# Shaping a minibinder against a DUF2507 protein

The target, a DUF2507 domain-containing protein from Bacillales (possibly one domain of it): MKKTRSAEHEITLEDISVPSFGYELIREELLTNILGKDAPDILYWSGKHLARTHLLQNLNEISAFFEEAGWGALTVKKELKDELLFELTSPLIRNRILLKPDAHFKLEAGFLAQQIETQIGMISEAYEQIQKKAGIVEITVRWDHKDIIQK

The starting design, a 68-residue minibinder: NRPEFDTAEELIEYMAELYREELKAEGFRDSEAKEGAEVFRKVLRRLAELAGGDNLEFVYQLYDLFFN

The two are predicted to dock like this:
Amino acid sequence: MKKTRSAEHEITLEDISVPSFGYELIREELLTNILGKDAPDILYWSGKHLARTHLLQNLNEISAFFEEAGWGALTVKKELKDELLFELTSPLIRNRILLKPDAHFKLEAGFLAQQIETQIGMISEAYEQIQKKAGIVEITVRWDHKDIIQK
Amino acid sequence: NRPEFDTAEELIEYMAELYREELKAEGFRDSEAKEGAEVFRKVLRRLAELAGGDNLEFVYQLYDLFFN
């Protein structure tokens, strides 16, 4: 049976691919050049703000968002009382780490911090560490049980 | 009915304080709003820098865009 489109025959973004070179050109060359020396701080905050407009309900949804956004495969490495440790990996990340000694992942860190903060109700902050030899990123999200967000 | 300013930096400082208040109205705590305002200040300074340095008129155009 022939599949017919609805009256809203629009191609969604998930149906469209772009070359990774073009993606990296905008993200790692153009954006960094436009934002200047403060790009890491700006992007950390921007990630937090972006998360507030893309609220996610659980860790699986966060991982799915990372994949769809082209940010990489996000997995939980360790869970402690005051901390979640994530690993973030992809071919793009490996290549970026290899080619750009000043690479950072503050956008992803800020987004992740805010998603966790919203989900657990405690003030959360994140920082990333690049494992250059392994070609992976570790993101640590921490909170303090004293920092409960008032409802 | 904004105050008048002599330099782009003075206007940027004023805009950062307005943004801080907007963030608090959106539900950010004061400490978070302070961080966001500082980031906003950095963005405004960078935009002014790209527009040719201390360009007060350009920063007034940014003010109109963000707050009017």

The site is mostly helical. The target presents W45 and I42, with the basic side chains K48 and R52 and the ring of H49 on one side. On the other side lie its acidic D38 and D41 and the stretch from N33 to G36. Target E117 and I123 also border the site. The binder meets this surface with helix 1, helix 2 and the loop between them.

Each candidate is compared with the parent sequence, the best design so far, which at first is the starting design. All structures and effects here are computed, and none has been checked by experiment.

## The W45 face and the edges of the site

The first candidate carries L23W, and predicted affinity falls. Binder L23, in helix 1, rests against target W45, and with tryptophan there the model cannot place the binder reliably. The bulky indole may not fit the space that leucine fills.

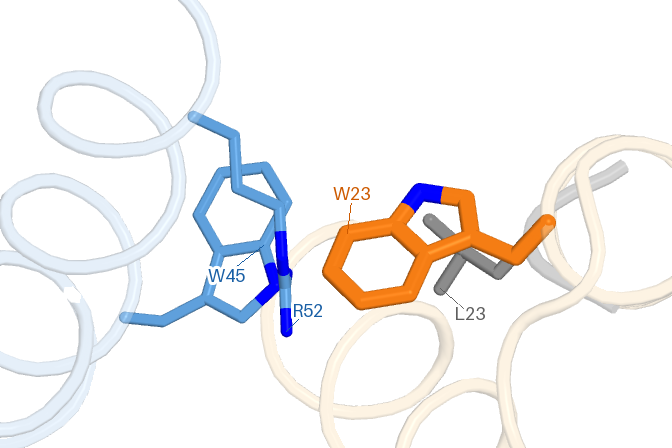
L23W beside target W45 and R52, with the old side chain in gray, the new one in orange and target residues in blue. Throughout, dashed lines are the polar contacts of just the one model drawn; a bond that most other predictions lack is treated as absent in the text.

With Y19F/E32A/R46Q, computed binding goes down. In the parent, Y19 of helix 1 grazes target W45, and E32 of helix 2 sits near the like-charged target E117. Binder R46, also in helix 2, hydrogen-bonds to the backbone of target N33 and I34 while lying against L35 and G36. Glutamine may be too short for that job, but the pose is uncertain and no single mutation can be blamed.

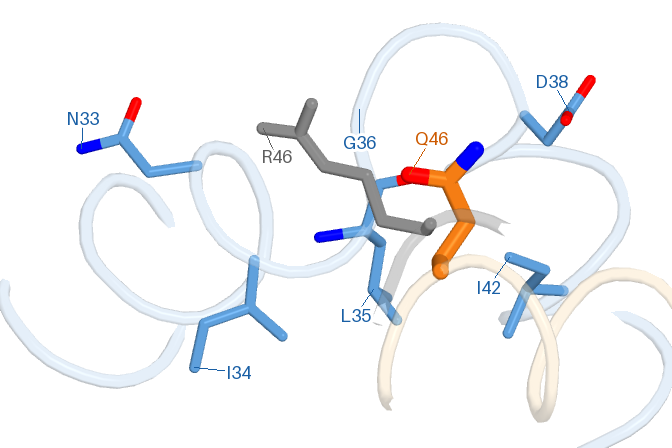
R46Q with target N33 to G36, D38 and I42.

K42S is computed to be unfavorable. This helix 2 lysine lies along target D38 and forms a salt bridge with target D41. The variant has no dependable pose, but serine lacks both the reach and the charge that suit this acidic patch.

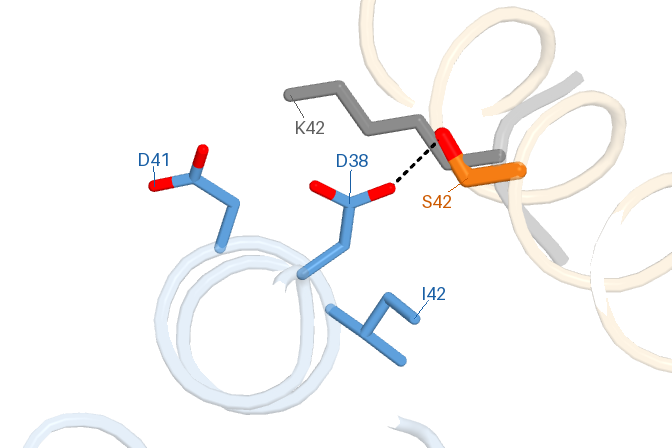
K42S with target D38, D41 and I42.

For E26R, predicted affinity drops. Binder E26, in helix 1, has no consistent contact with the target, and the arginine variant is not placed with confidence, so contacts do not explain the loss.

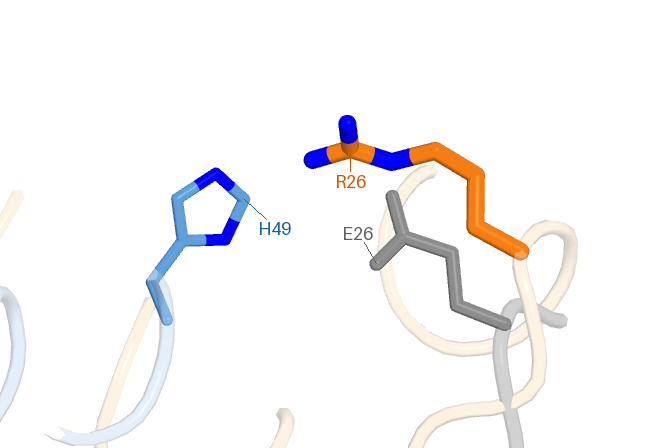
E26R with target H49.

F28E lowers computed binding. Binder F28 sits in the loop, its ring against target H49 and R52. Glutamate could in principle pair with R52, but no clear binding mode emerges, suggesting that a broad ring serves better here than a complementary charge.

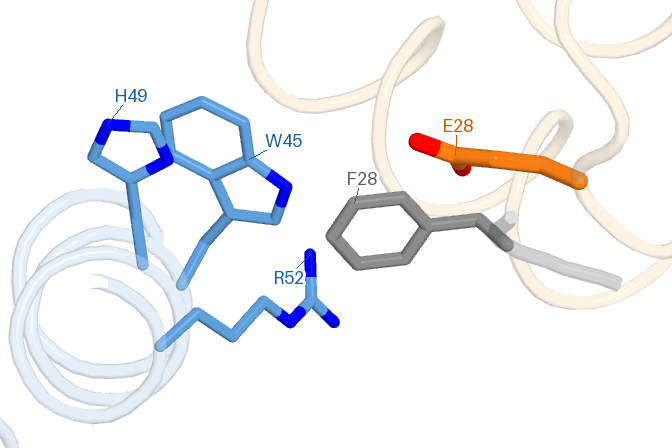
F28E with target W45, H49 and R52.

Next comes E32P, which is computed to be unfavorable. It removes the binder's negative charge near target E117, yet leaves the complex poorly defined. Proline has no backbone NH and restricts the chain, so it may disturb helix 2.

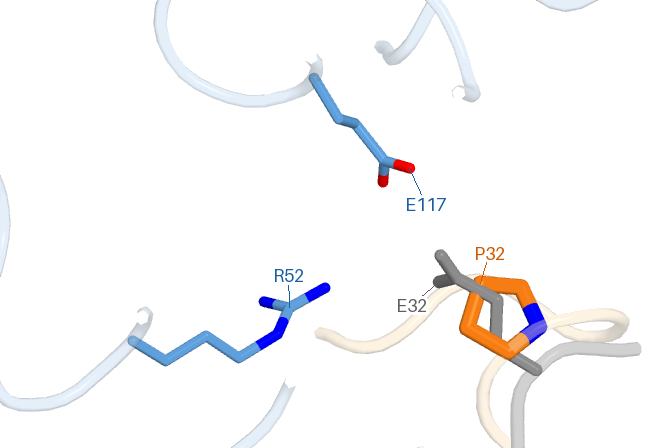
E32P with target R52 and E117.

## Helix positions near W45 and I42

F28Y/E35M/E38D leaves predicted affinity about where it was. The loop keeps an aromatic ring, while helix 2 loses E35, which lies on target W45 near the like-charged target E125. Binder E38, in the same helix, has no regular partner. The pose is doubtful and opposing effects could cancel, so the parent stays.

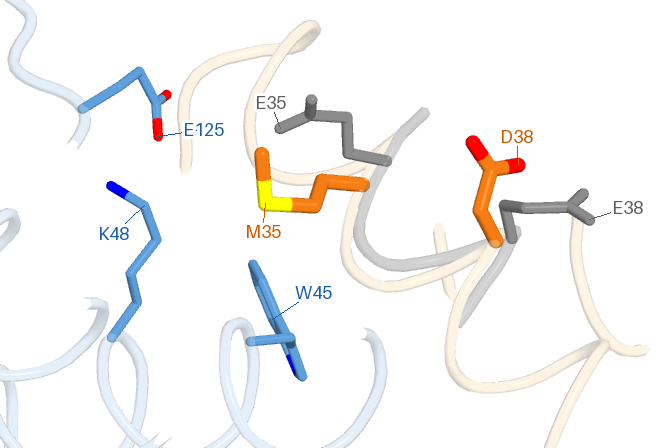
E35M and E38D with target W45, K48 and E125.

With V43A, computed binding is essentially unchanged. Binder V43, in helix 2, touches target I42, and alanine offers less nonpolar surface. That contact may matter little, although the uncertain placement of the variant limits the lesson.

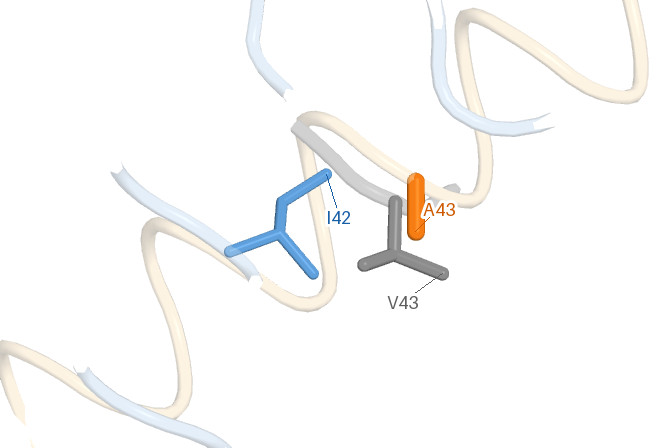
V43A with target I42.

E32A, now alone, is computed to be roughly neutral. The binder sheds its like charge near target E117, and the alanine just brushes target W45. Relieving that repulsion is apparently not enough to help. The result also points toward Y19F or R46Q as the problem in the earlier triple.

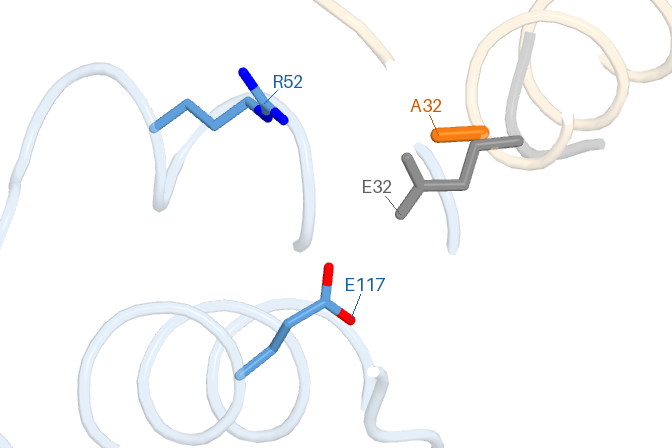
E32A with target R52 and E117.

Y19Q makes little difference to predicted affinity. The tyrosine's light touch on target W45 disappears, and glutamine finds no lasting replacement. In this parent, the helix 1 ring seems to contribute little.

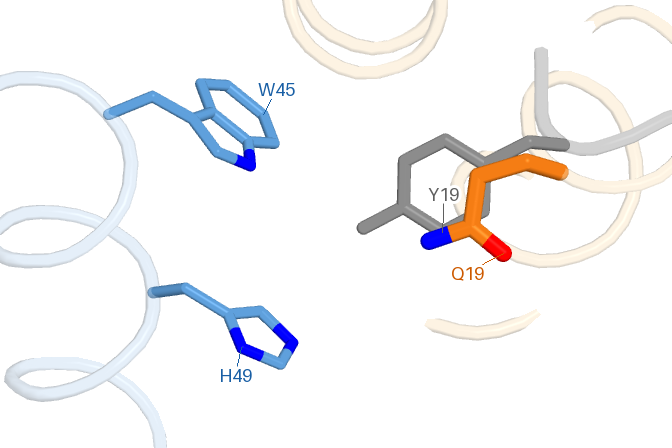
Y19Q with target W45 and H49.

With L23G, computed binding goes down. Glycine removes the side chain that meets target W45 and tends to loosen a helix, and the binder's position becomes unclear. Since tryptophan also fared poorly, this spot seems to prefer a medium-sized nonpolar group.

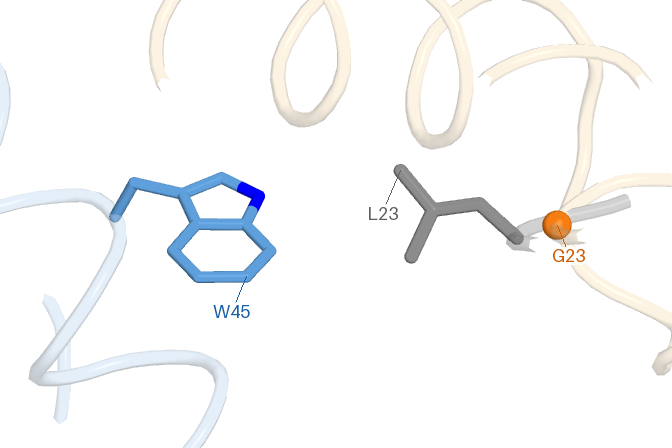
L23G with target W45.

## The loop and the N33 to G36 stretch

F28W is computed to be favorable. Where phenylalanine met target H49 and R52, tryptophan keeps those contacts and extends to target W45 and K48. The wider ring probably covers this patch more fully, since an indole pairs well with both aromatic and positively charged side chains. This candidate becomes the parent sequence.

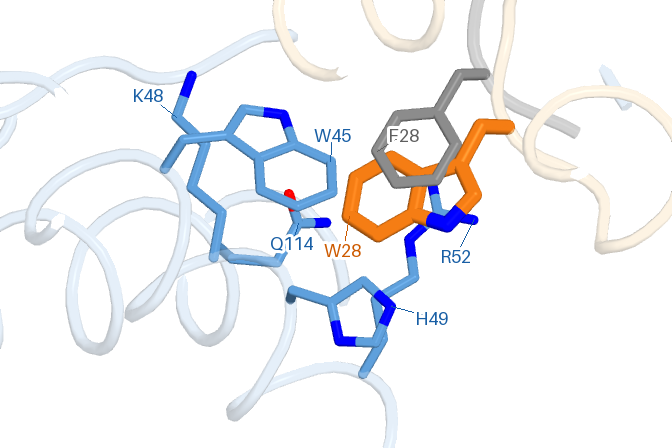
F28W with target W45, K48, H49, R52 and Q114.

For Y19E/W28I/E38D, predicted affinity falls. Binder Y19 only skims target W45 and H49, and binder E38 has no stable contact, whereas W28 spans the patch from target W45 to R52. Losing the indole is the likeliest cause, though three simultaneous mutations and an unresolved pose leave that unproven.

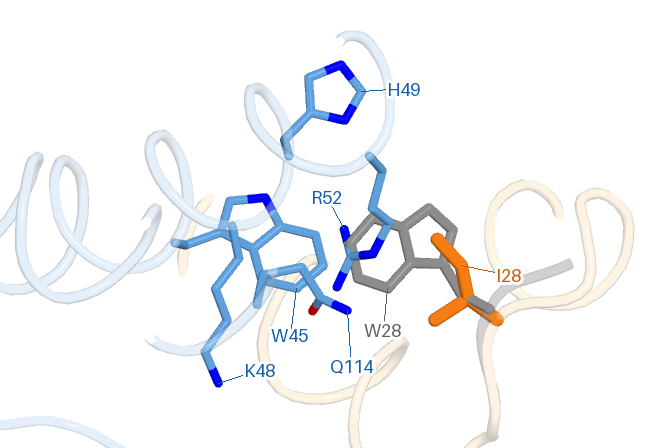
W28I with target W45, K48, H49, R52 and Q114.

R46D sends computed binding sharply down. Arginine donates hydrogen bonds to the backbone of target N33 and I34, which a short, negative aspartate cannot do. It would also bring an acid toward target D38. No trustworthy pose remains, consistent with binder R46 acting as an anchor.

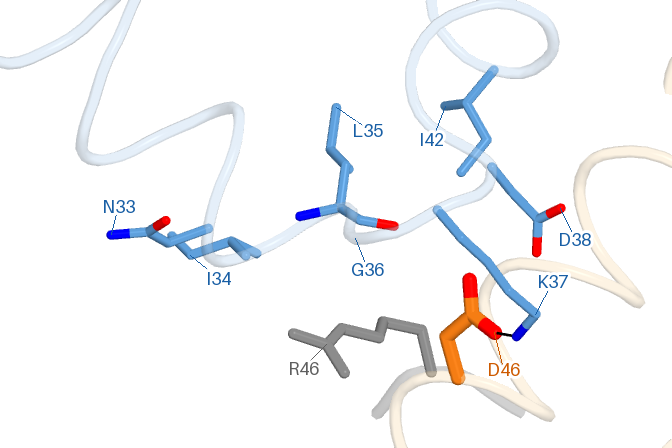
R46D with target N33 to D38 and I42.

R29K/E35V/R46W is computed to be strongly unfavorable. In the parent, R29 of the loop pairs with target E117 and touches I123, while binder E35 lies on target W45 and forms a salt bridge with K48. The variant cannot be placed reliably. Given R46D, losing the arginine's backbone hydrogen bonds is a plausible cause, but the other mutations may contribute.

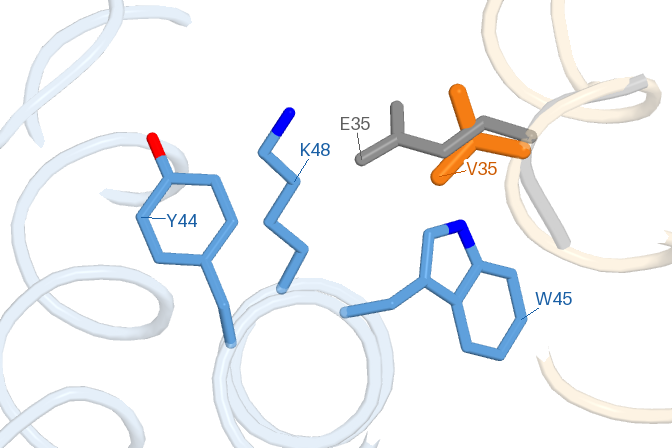
E35V, laid onto the parent's pose, with target Y44, W45 and K48.

## Around K48 and W45

With E32D, predicted affinity rises. In the W28 parent, binder E32 forms a salt bridge with target R52, and the shorter aspartate pairs with target K48 instead. It remains near target E117 and is now close to E125 too, so the gain does not appear to come from escaping repulsion. A better-placed salt bridge is the more likely reason, and D32 is carried forward.

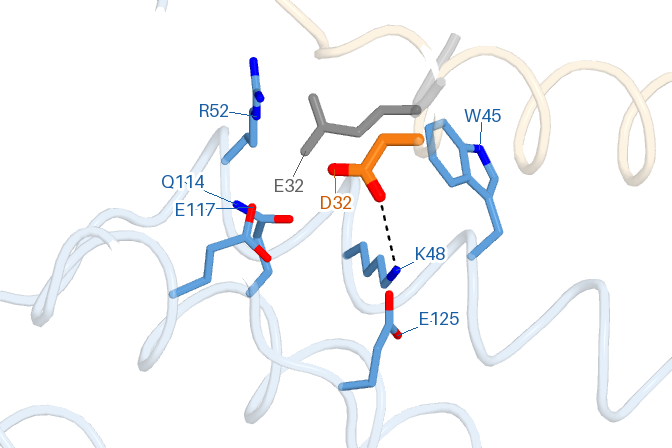
E32D with target W45, K48, R52, Q114, E117 and E125.

L23D makes computed binding fall steeply. It puts a charge where the binder's leucine lay against target W45, and the model finds no convincing arrangement. Burying a carboxylate against that ring is probably costly, which fits the preference for leucine over glycine and tryptophan.

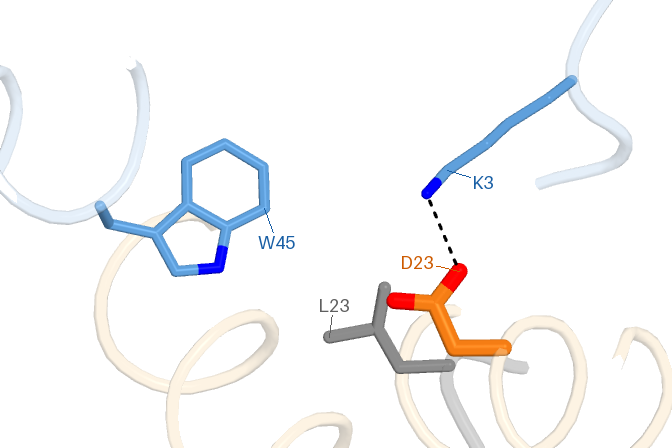
L23D with target K3 and W45.

E35M, this time alone, is computed to be favorable. The binder gives up a salt bridge with target K48 and a like-charge approach to E125. Methionine keeps the contact with target W45 and also lies against Y44 and K48, while binder R29 gains a salt bridge with target E125. A flexible nonpolar chain seems to suit this aromatic surface, especially with D32 already pairing with K48. The earlier neutral candidate containing M35 had a different parent and other mutations, which may have masked the benefit. M35 joins the parent sequence.

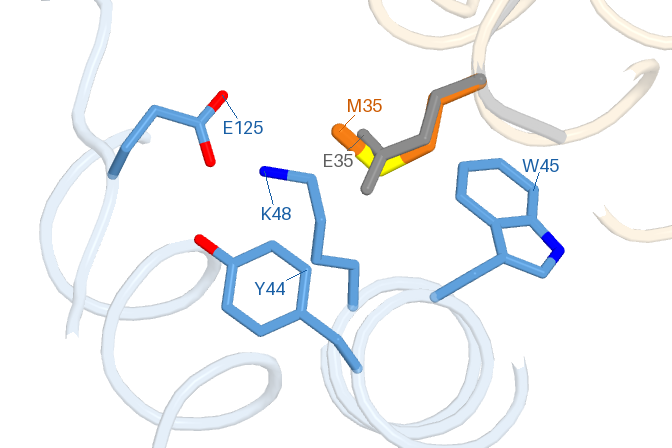
E35M with target Y44, W45, K48 and E125.

For K24I/R29E/V39A, predicted affinity goes up. Binder position 24, in helix 1, has no persistent target contact before or after. Position 29 loses its salt bridges with target E117 and E125 and its contact with I123, but also its like-charge approach to K48, and the glutamate rests against target I149. In helix 2, A39 keeps target W45 but no longer reaches I42, which binder K42 now touches. Binder D32 is also no longer close to target E125. The interface may settle into a better fit, though no single mutation can take the credit. All three are kept.

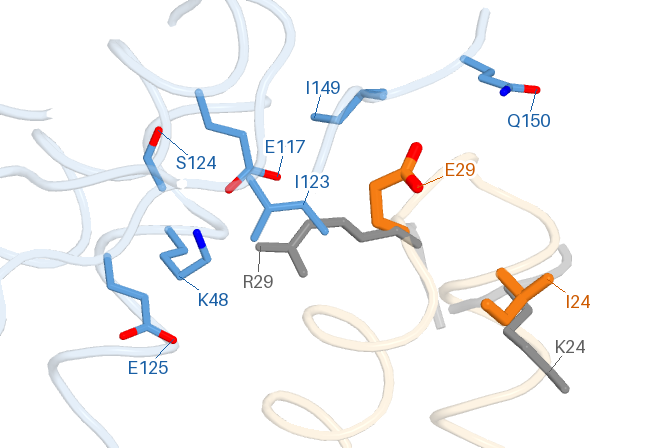
R29E and K24I with target K48, E117, I123, S124, E125, I149 and Q150.

## The assembled interface

The best design carries K24I/F28W/R29E/E32D/E35M/V39A. Its predicted binding is far better than that of the starting design, and its interface is modelled with confidence.

Its sequence: NRPEFDTAEELIEYMAELYREELIAEGWEDSDAKMGAEAFRKVLRRLAELAGGDNLEFVYQLYDLFFN

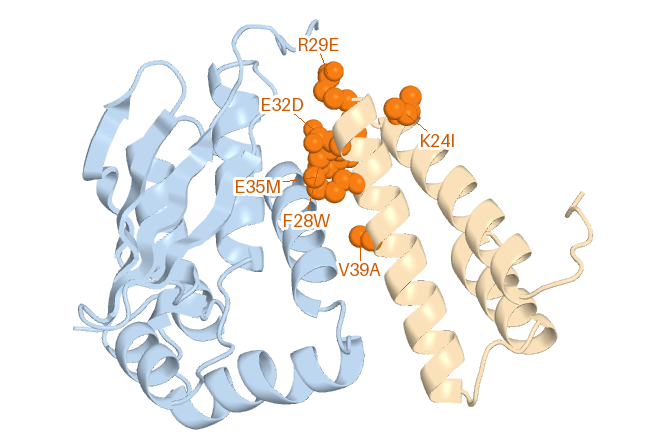
The final complex, with the target in pale blue, the binder in pale orange and the side chains that differ from the start as orange spheres.

## What this target wants

The predictions favor a largely nonpolar cover for target W45. Binder L23 supplies a medium-sized aliphatic chain, M35 a flexible one that also reaches target Y44 and K48, and A39 a small contact. In the loop, a large aromatic is preferred: W28 ends up against target W45, K48, H49, R52 and Q114.

Around that core, they favor well-placed polar groups. Binder D32 provides a short acid for target K48, K42 a long cation for target D41, and R46 hydrogen bonds to the backbone of target N33 and I34. In the final model, binder Y19 also hydrogen-bonds to target W45, and E26 makes a backbone hydrogen bond with target R52. Positions 19 and 43 looked tolerant in the starting design, and the salt bridges of binder R29 appear dispensable, at least alongside K24I and V39A.

The predictions argue against tryptophan, glycine or aspartate at binder position 23, arginine at 26, glutamate at 28, proline at 32 and serine at 42. Every candidate that replaced R46 lost predicted affinity, so they favor keeping that arginine.